# Reshaping a helical minibinder against a DUF1425 protein

The starting design was an 86-residue minibinder with two helices, rich in glutamine and arginine. It had no reliably predicted position on its target, a DUF1425 domain-containing protein from an unclassified Nitratiruptor.

Target sequence, possibly one domain of the protein: MKRWLIALSVLFLLTGCAKSVSNETISNPDRNIVKNSYLEQKVEILDHHTRYTNGLLEAMVQLHNKTKDFQDLEYRFIWLDSDGFVAEKEPWQPLTLNGLETTQVNSIAHTPNATDFKFEIRQKQ

Starting binder: VPGDRRRSNIITDDSLFKEQLQQLQNLQRQLQQVQQQLQQNRRSSSSSSRRRRRRRRRRRRQLQQQQQQLQQRIQRGQQQLLLLWD

Co-folded model of the target and the binder:
Amino acid sequence: MKRWLIALSVLFLLTGCAKSVSNETISNPDRNIVKNSYLEQKVEILDHHTRYTNGLLEAMVQLHNKTKDFQDLEYRFIWLDSDGFVAEKEPWQPLTLNGLETTQVNSIAHTPNATDFKFEIRQKQ
Amino acid sequence: VPGDRRRSNIITDDSLFKEQLQQLQNLQRQLQQVQQQLQQNRRSSSSSSRRRRRRRRRRRRQLQQQQQQLQQRIQRGQQQLLLLWD
Repeated sequence: MKRWLIALSVLFLLTGCAKSVSNETISNPDRNIVKNSYLEQKVEILDHHTRYTNGLLEAMVQLHNKTKDFQDLEYRFIWLDSDGFVAEKEPWQPLTLNGLETTQVNSIAHTPNATDFKFEIRQKQ
Repeated sequence: VPGDRRRSNIITDDSLFKEQLQQLQNLQRQLQQVQQQLQQNRRSSSSSSRRRRRRRRRRRRQLQQQQQQLQQRIQRGQQQLLLLWD
């Protein structure tokens, strides 16, 4: 009984909380959109691939600064399990790209549960 | 914004949240299907031969295992979704 009510509460929180959180979080919706649009104009992903190293998933992402200006960025890898849920979320890491620079970043998951990844990049705050 | 095939692994916080929610909804639908099959298995028990009762019992155990596994995966997904945004 209580466990079922907790599961319903979490599901209701996801639906209702998304509405409430959207209202509170939407105080900065244009900032998120502009940040993403700004990055797509400045930085591109040229390539990415994965391999297994000692039974752990490794991902490699190749980045290119499309501008003549240096870009001060942060990136992180998010590792996903076979259900597509987050198995591991790495902390943000700094990355500076000189004008027109191409570089590769890589990381290895710390859990054998990881079977896929997502890559997140943002302008340094 | 140009369509880049490499963008499938590049996400924003909103994109990841939506993907996690969709996966959770998929598991919930699968759970509903298993629960319906368990109900159907229960309804068919009233006038069965010994061999049919044995097959039905095996099927019920299999469905109960699937139900338990789906419930655990849903609970894990709900916990991960709540922790996704700090």

All structures and binding changes described here were computed, and none was measured. Each variant was built on the running best and compared with it. Replacements came in groups, so their individual effects could only be inferred.

## I10L/Q28F/Q80V

Binder I10 and Q28 lay in the first helix and Q80 in the second, none with dependable contacts. Predicted binding improved, and this variant became the running best. V80 rested against target V86, while L10 and F28 found no lasting partner. Matching a hydrophobic strand residue with a nonpolar side chain plausibly helped seat the binder.

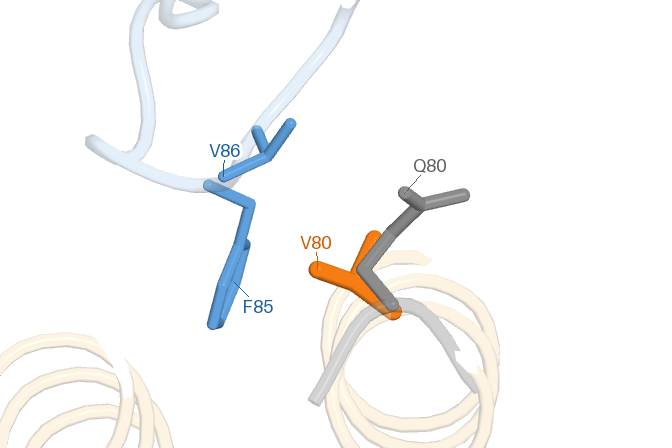
Q80V beside target F85 and V86, with the old side chain gray, the new one orange and target residues blue. Here and below, any dashes link polar atoms that lie close in one sampled model; the description keeps to bonds found in a majority of the models.

## S15W/E19Q/R73Y

Binder E19 and R73 formed salt bridges with target K118 and D83, respectively, while S15 had no regular partner. The modelled interaction became much weaker. The binder could no longer be placed reliably, perhaps because neutral glutamine and tyrosine removed both charge pairs.

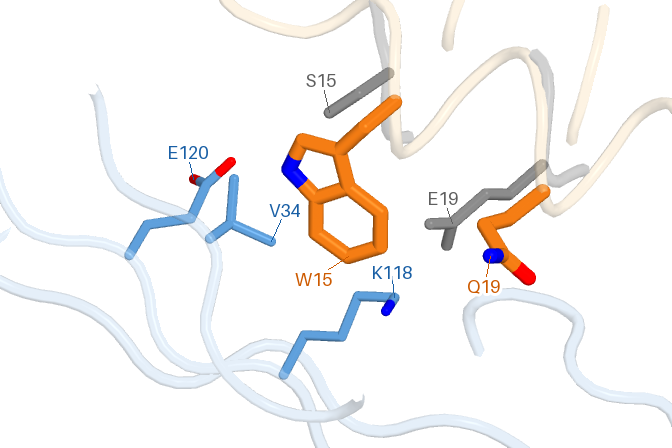
S15W/E19Q overlaid on the earlier pose, near target V34, K118 and E120.

## S15A/L16T/Q20R

Beside the unengaged S15, binder L16 nestled against target I78, V86 and K118. Binder Q20 touched target F85 and hydrogen-bonded to the backbone of G84 and V86. Predicted binding was sharply reduced, leaving no dependable arrangement. Threonine probably covered the hydrophobic patch poorly, and arginine cannot reproduce the geometry of glutamine's amide.

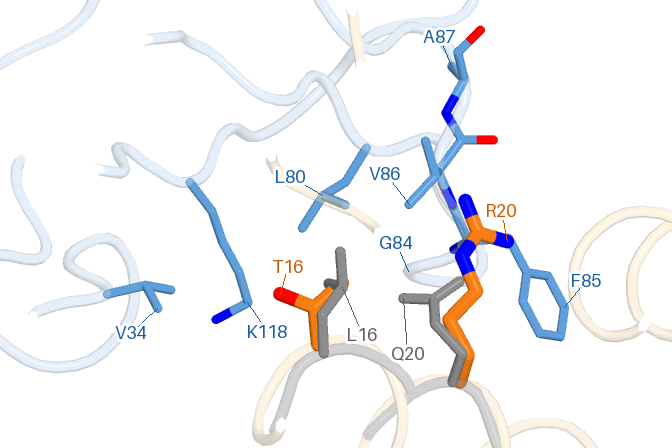
L16T/Q20R overlaid on the earlier pose, near target G84, F85, V86 and K118.

## D14E/Q23L

Binder D14 made no persistent contact, whereas Q23 leaned on target D83 and F85 and hydrogen-bonded to the D83 backbone. The modelled interaction grew stronger, and both replacements were kept. The binder shifted, with L23 against target G84 and F85 and E14 still free. Nonpolar contact with the aromatic ring may have outweighed the lost hydrogen bond.

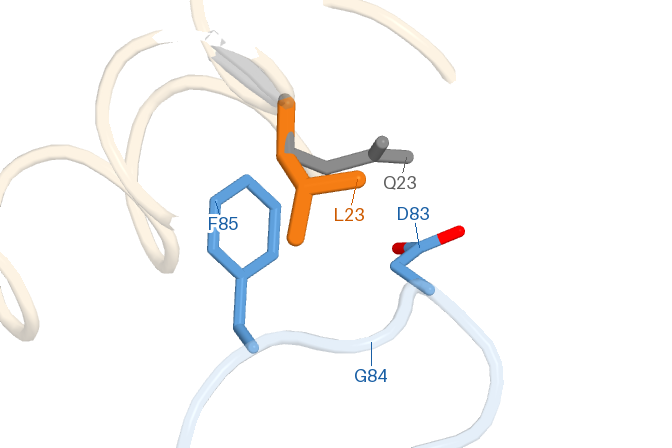
Q23L in the new pose, with target D83, G84 and F85.

## S8I/E19P/L24V

Binder S8 lacked a steady partner, E19 paired with target K118, and L24 touched target F85. This variant reduced predicted binding. It docked differently, with I8 against target I45, H48, V61 and F117. V24 still met target F85, but P19 only grazed target N32 and K118. Proline removed the salt bridge and may have distorted the helix, since it cannot donate a backbone hydrogen bond.

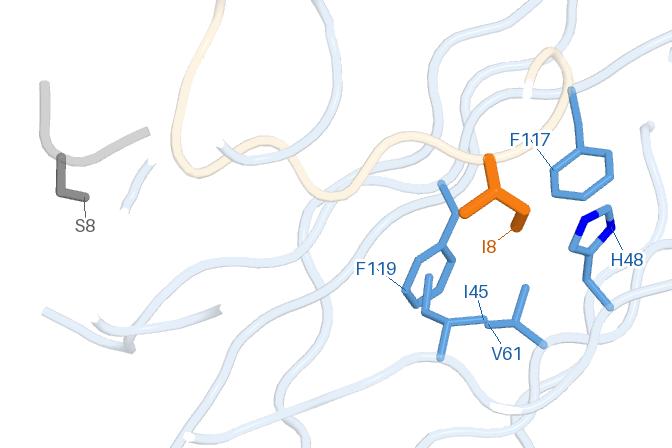
S8I in the new pose, among target I45, H48, V61 and F117.

## N9F/Q20Y/L84W

Binder N9 brushed target W92 and R122, Q20 bonded to the target backbone at G84 and V86, and binder L84 lay against target K89. A much weaker modelled interaction followed, without a clear docking position. Losing the Q20 amide again was a plausible cause, as was crowding by the new rings.

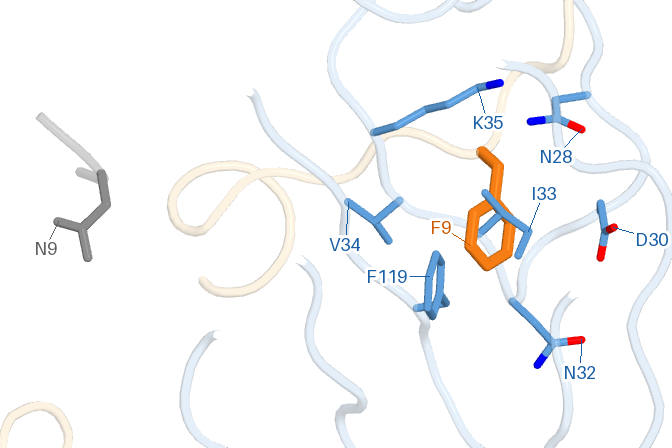
N9F overlaid on the earlier pose, near target N32, I33, V34 and F119.

## S8L/L23Y/R73N

Binder S8 was unengaged, L23 covered target G84 and F85, and R73 paired with target D83. Predicted binding was greatly reduced, and the placement became uncertain. Asparagine could not preserve the salt bridge, and tyrosine may have been too bulky so close to the target backbone.

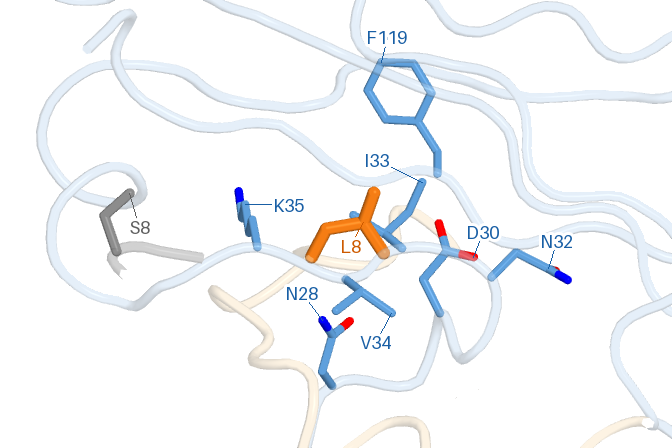
S8L overlaid on the earlier pose, near target N32, I33, V34 and F119.

## D13N/L24W/L27Q

Binder D13 formed a salt bridge with target R76, while L24 and L27 both rested on target F85. The modelled interaction weakened severely. No trustworthy pose remained, possibly because a charge pair vanished while the leucines around the ring gave way to one bulky and one polar residue.

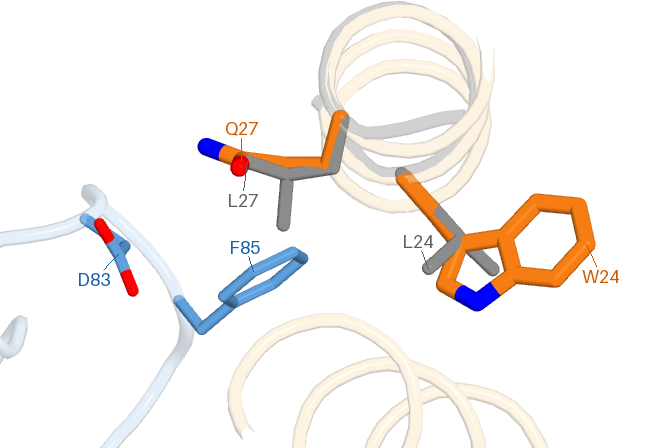
L24W/L27Q overlaid on the earlier pose, beside target D83 and F85.

## L23N/L27R

Both binder leucines touched target F85, and L23 also met target G84. Replacing them reduced predicted binding steeply. In a shifted pose, both new residues still touched F85 and hydrogen-bonded to the target backbone, N23 at D83 and G84 and R27 at D83. Binder T12 lost contact with target E120. The new bonds probably failed to repay the cost of taking polar groups out of water.

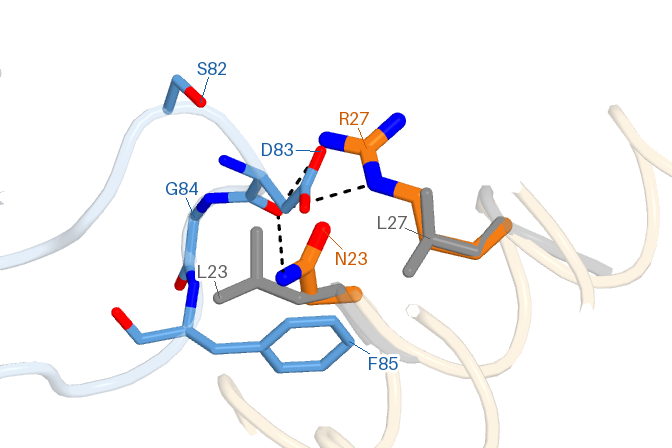
L23N/L27R in the new pose, with target S82, D83, G84 and F85.

## E19F/L24I

Binder E19 paired with target K118, and L24 sat against target F85. The modelled interaction got weaker. The binder shifted, with I24 still on F85 and F19 lying against K118. Contact between a ring and the lysine was apparently a poor substitute for opposite charges, although the branching of isoleucine could also have mattered.

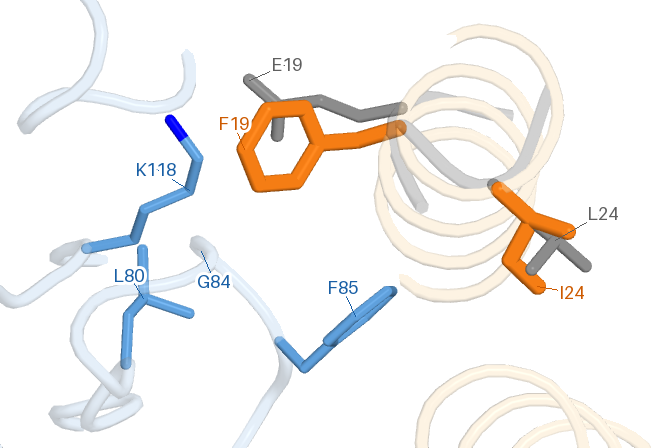
E19F/L24I in the new pose, with target L80, G84, F85 and K118.

## D13W/R76E

Binder D13 paired with target R76, while the binder's own R76 bridged to target D81 and D83. Predicted binding was heavily reduced, with no settled pose. Both replacements removed salt bridges, and glutamate was likely repelled by the target's aspartates.

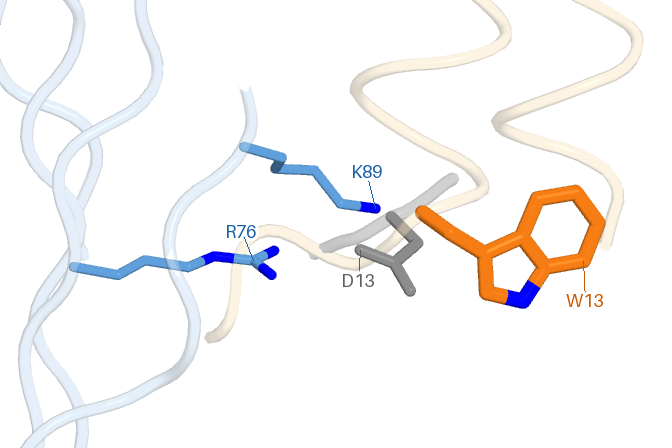
D13W overlaid on the earlier pose, beside target R76 and K89.

## T12A/R52D

Binder T12 pressed against target E120, and R52 had no consistent contact. Predicted binding improved, making this the running best. A12 only skimmed target R76, W92 and R122, but the binder moved and its neighbours gained partners. The S8 backbone hydrogen-bonded to target R122, N9 bonded to target W92, and D13 formed a salt bridge with target K89. A smaller side chain may have let the helix settle more favorably.

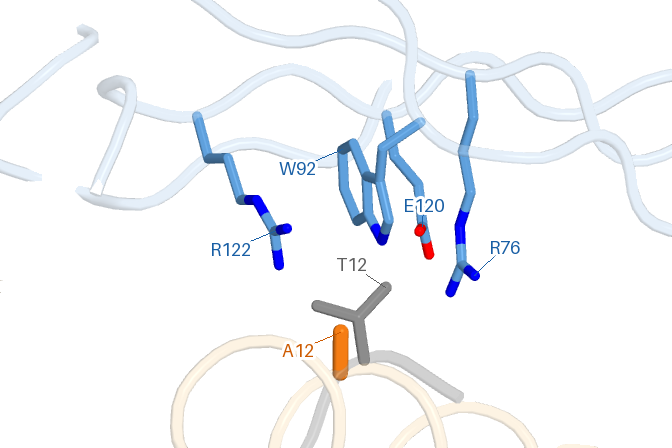
T12A among target R76, W92, E120 and R122.

## L10D/V80R

Binder L10 had no stable contact, while V80 touched target F85 and V86. Predicted binding was essentially unchanged, so neither replacement was kept. R80 formed a salt bridge with target D81 and lay along F85 and A87. Binder L84 gained contact with target K89, and binder Q25 lost target L14. These gains and losses seemingly cancelled.

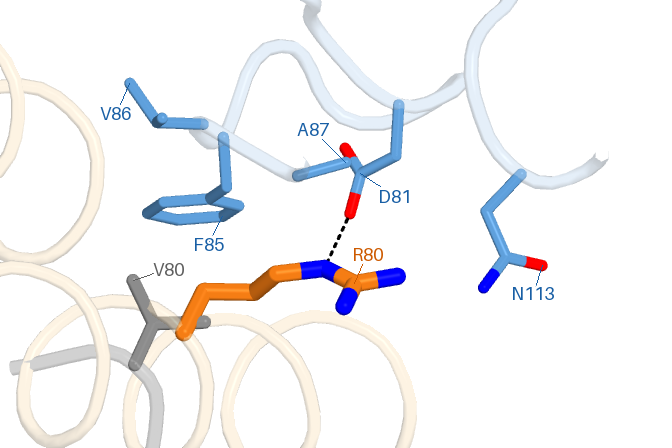
V80R with target D81, F85, V86 and A87.

## L10D/R59L/V80R

The same replacements were joined by one at binder R59, which had no regular target partner. The modelled interaction stayed about as strong, and the running best stood. Despite a shift, R80 made the same contacts and binder Q25 again lost target L14. D10 and L59 remained free, and position 59 appeared to matter little.

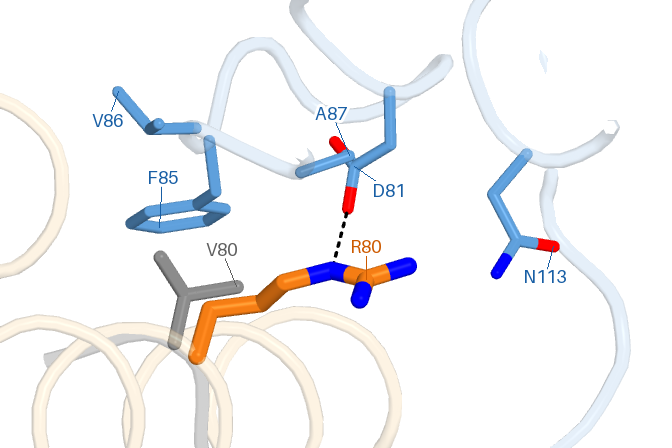
V80R in the new pose, near target D81, F85, V86 and A87.

## R5S/E19I/L82I

Binder R5 paired with target E74 but sat near the like-charged target R122. E19 bridged to target K118, and L82 brushed target R3. Predicted binding suffered a large reduction. In the shifted pose, S5 hydrogen-bonded to target Q125, while neither isoleucine held a contact. Binder N9 came against target R122, but S8 lost its backbone bond there. Removing the E19 charge was again a likely contributor.

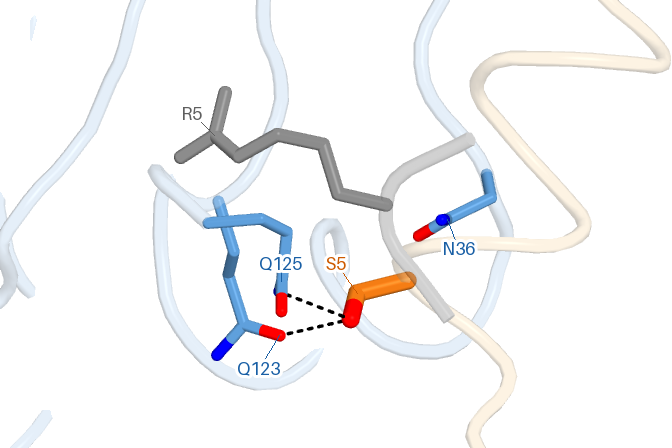
R5S in the new pose, with target N36, Q123 and Q125.

## L10D/S15K/L27F

Of these binder residues, only L27 consistently touched the target, at F85. The modelled interaction strengthened, and all three replacements were carried forward. F27 spanned target D83 and F85, while D10 and K15 stayed unengaged. The broader ring plausibly covered this patch better. The binder also shifted and lost the bridge from its R5 to target E74, suggesting that pair was dispensable.

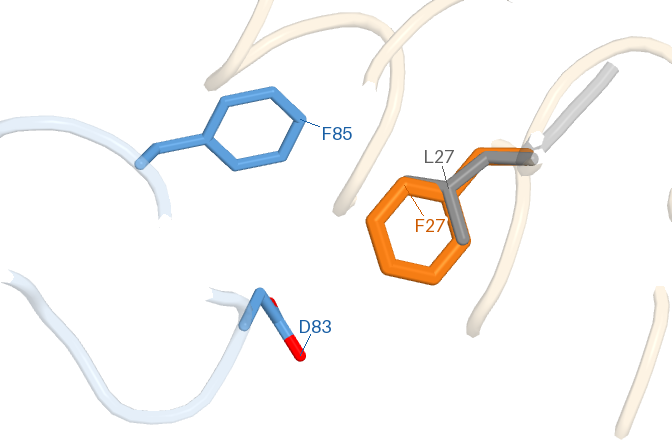
L27F beside target D83 and F85.

## L16V/L23M/R73W

Binder L16 contacted target I78 and V86, L23 met target G84 and F85, and R73 paired with target D83. Predicted binding was drastically reduced, and no reliable placement emerged. Tryptophan removed a charge pair, while shorter valine and more flexible methionine may have fitted less snugly than leucine.

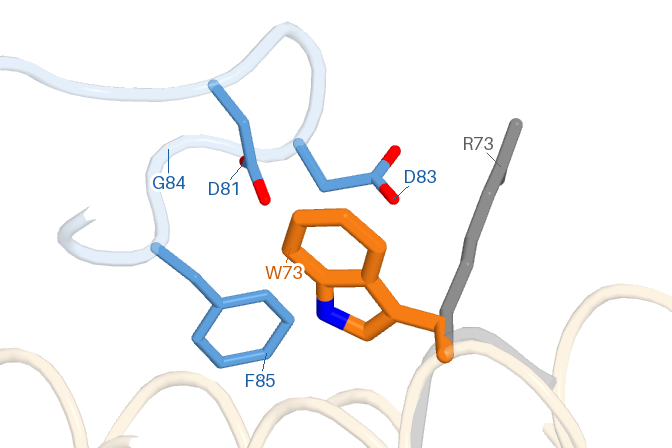
R73W overlaid on the earlier pose, near target D81, D83, G84 and F85.

## The resulting design and the target's preferences

The best design overall came from the L10D/S15K/L27F variant. Relative to the start, it carried I10D/T12A/D14E/S15K/Q23L/L27F/Q28F/R52D/Q80V, with greatly improved predicted binding and a confidently modelled interface.

Final binder: VPGDRRRSNDIADEKLFKEQLQLLQNFFRQLQQVQQQLQQNRRSSSSSSRRDRRRRRRRRRQLQQQQQQLQQRIQRGQQVLLLLWD

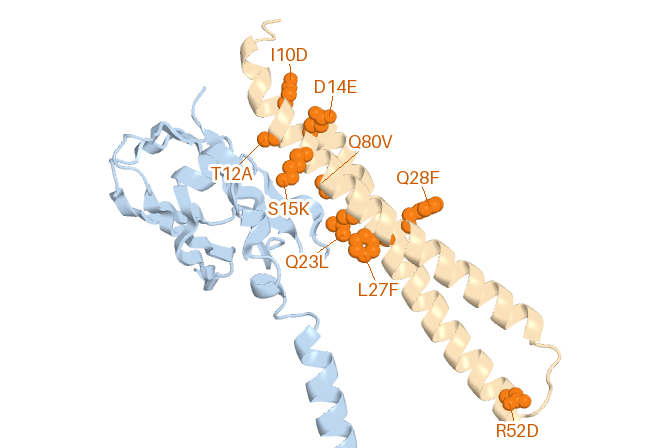
The whole final complex, with the target pale blue, the binder pale orange and side chains that differ from the start as orange spheres.

The predictions favored hydrophobic cover for the target's strands, with binder L16 on target I78 and V86, and binder L23, L24 and F27 around target F85. Binder position 80 accepted valine or arginine. Within this patch, binder Q20 supplied an amide for the target backbone. Further along, a small residue at binder position 12 accompanied hydrogen bonds from S8 and N9 to target R122, and from N9 to target W92.

Around that core, the predictions favored complementary charges: binder D13 for target R76 and K89, binder E19 for target K118, and binder R73 and R76 for the acidic patch at target D81 and D83. Although these positions were never changed alone, the results argued against removing those charges, shortening L16, replacing Q20 with a larger residue, or making binder positions 23 and 27 polar, even when that added hydrogen bonds.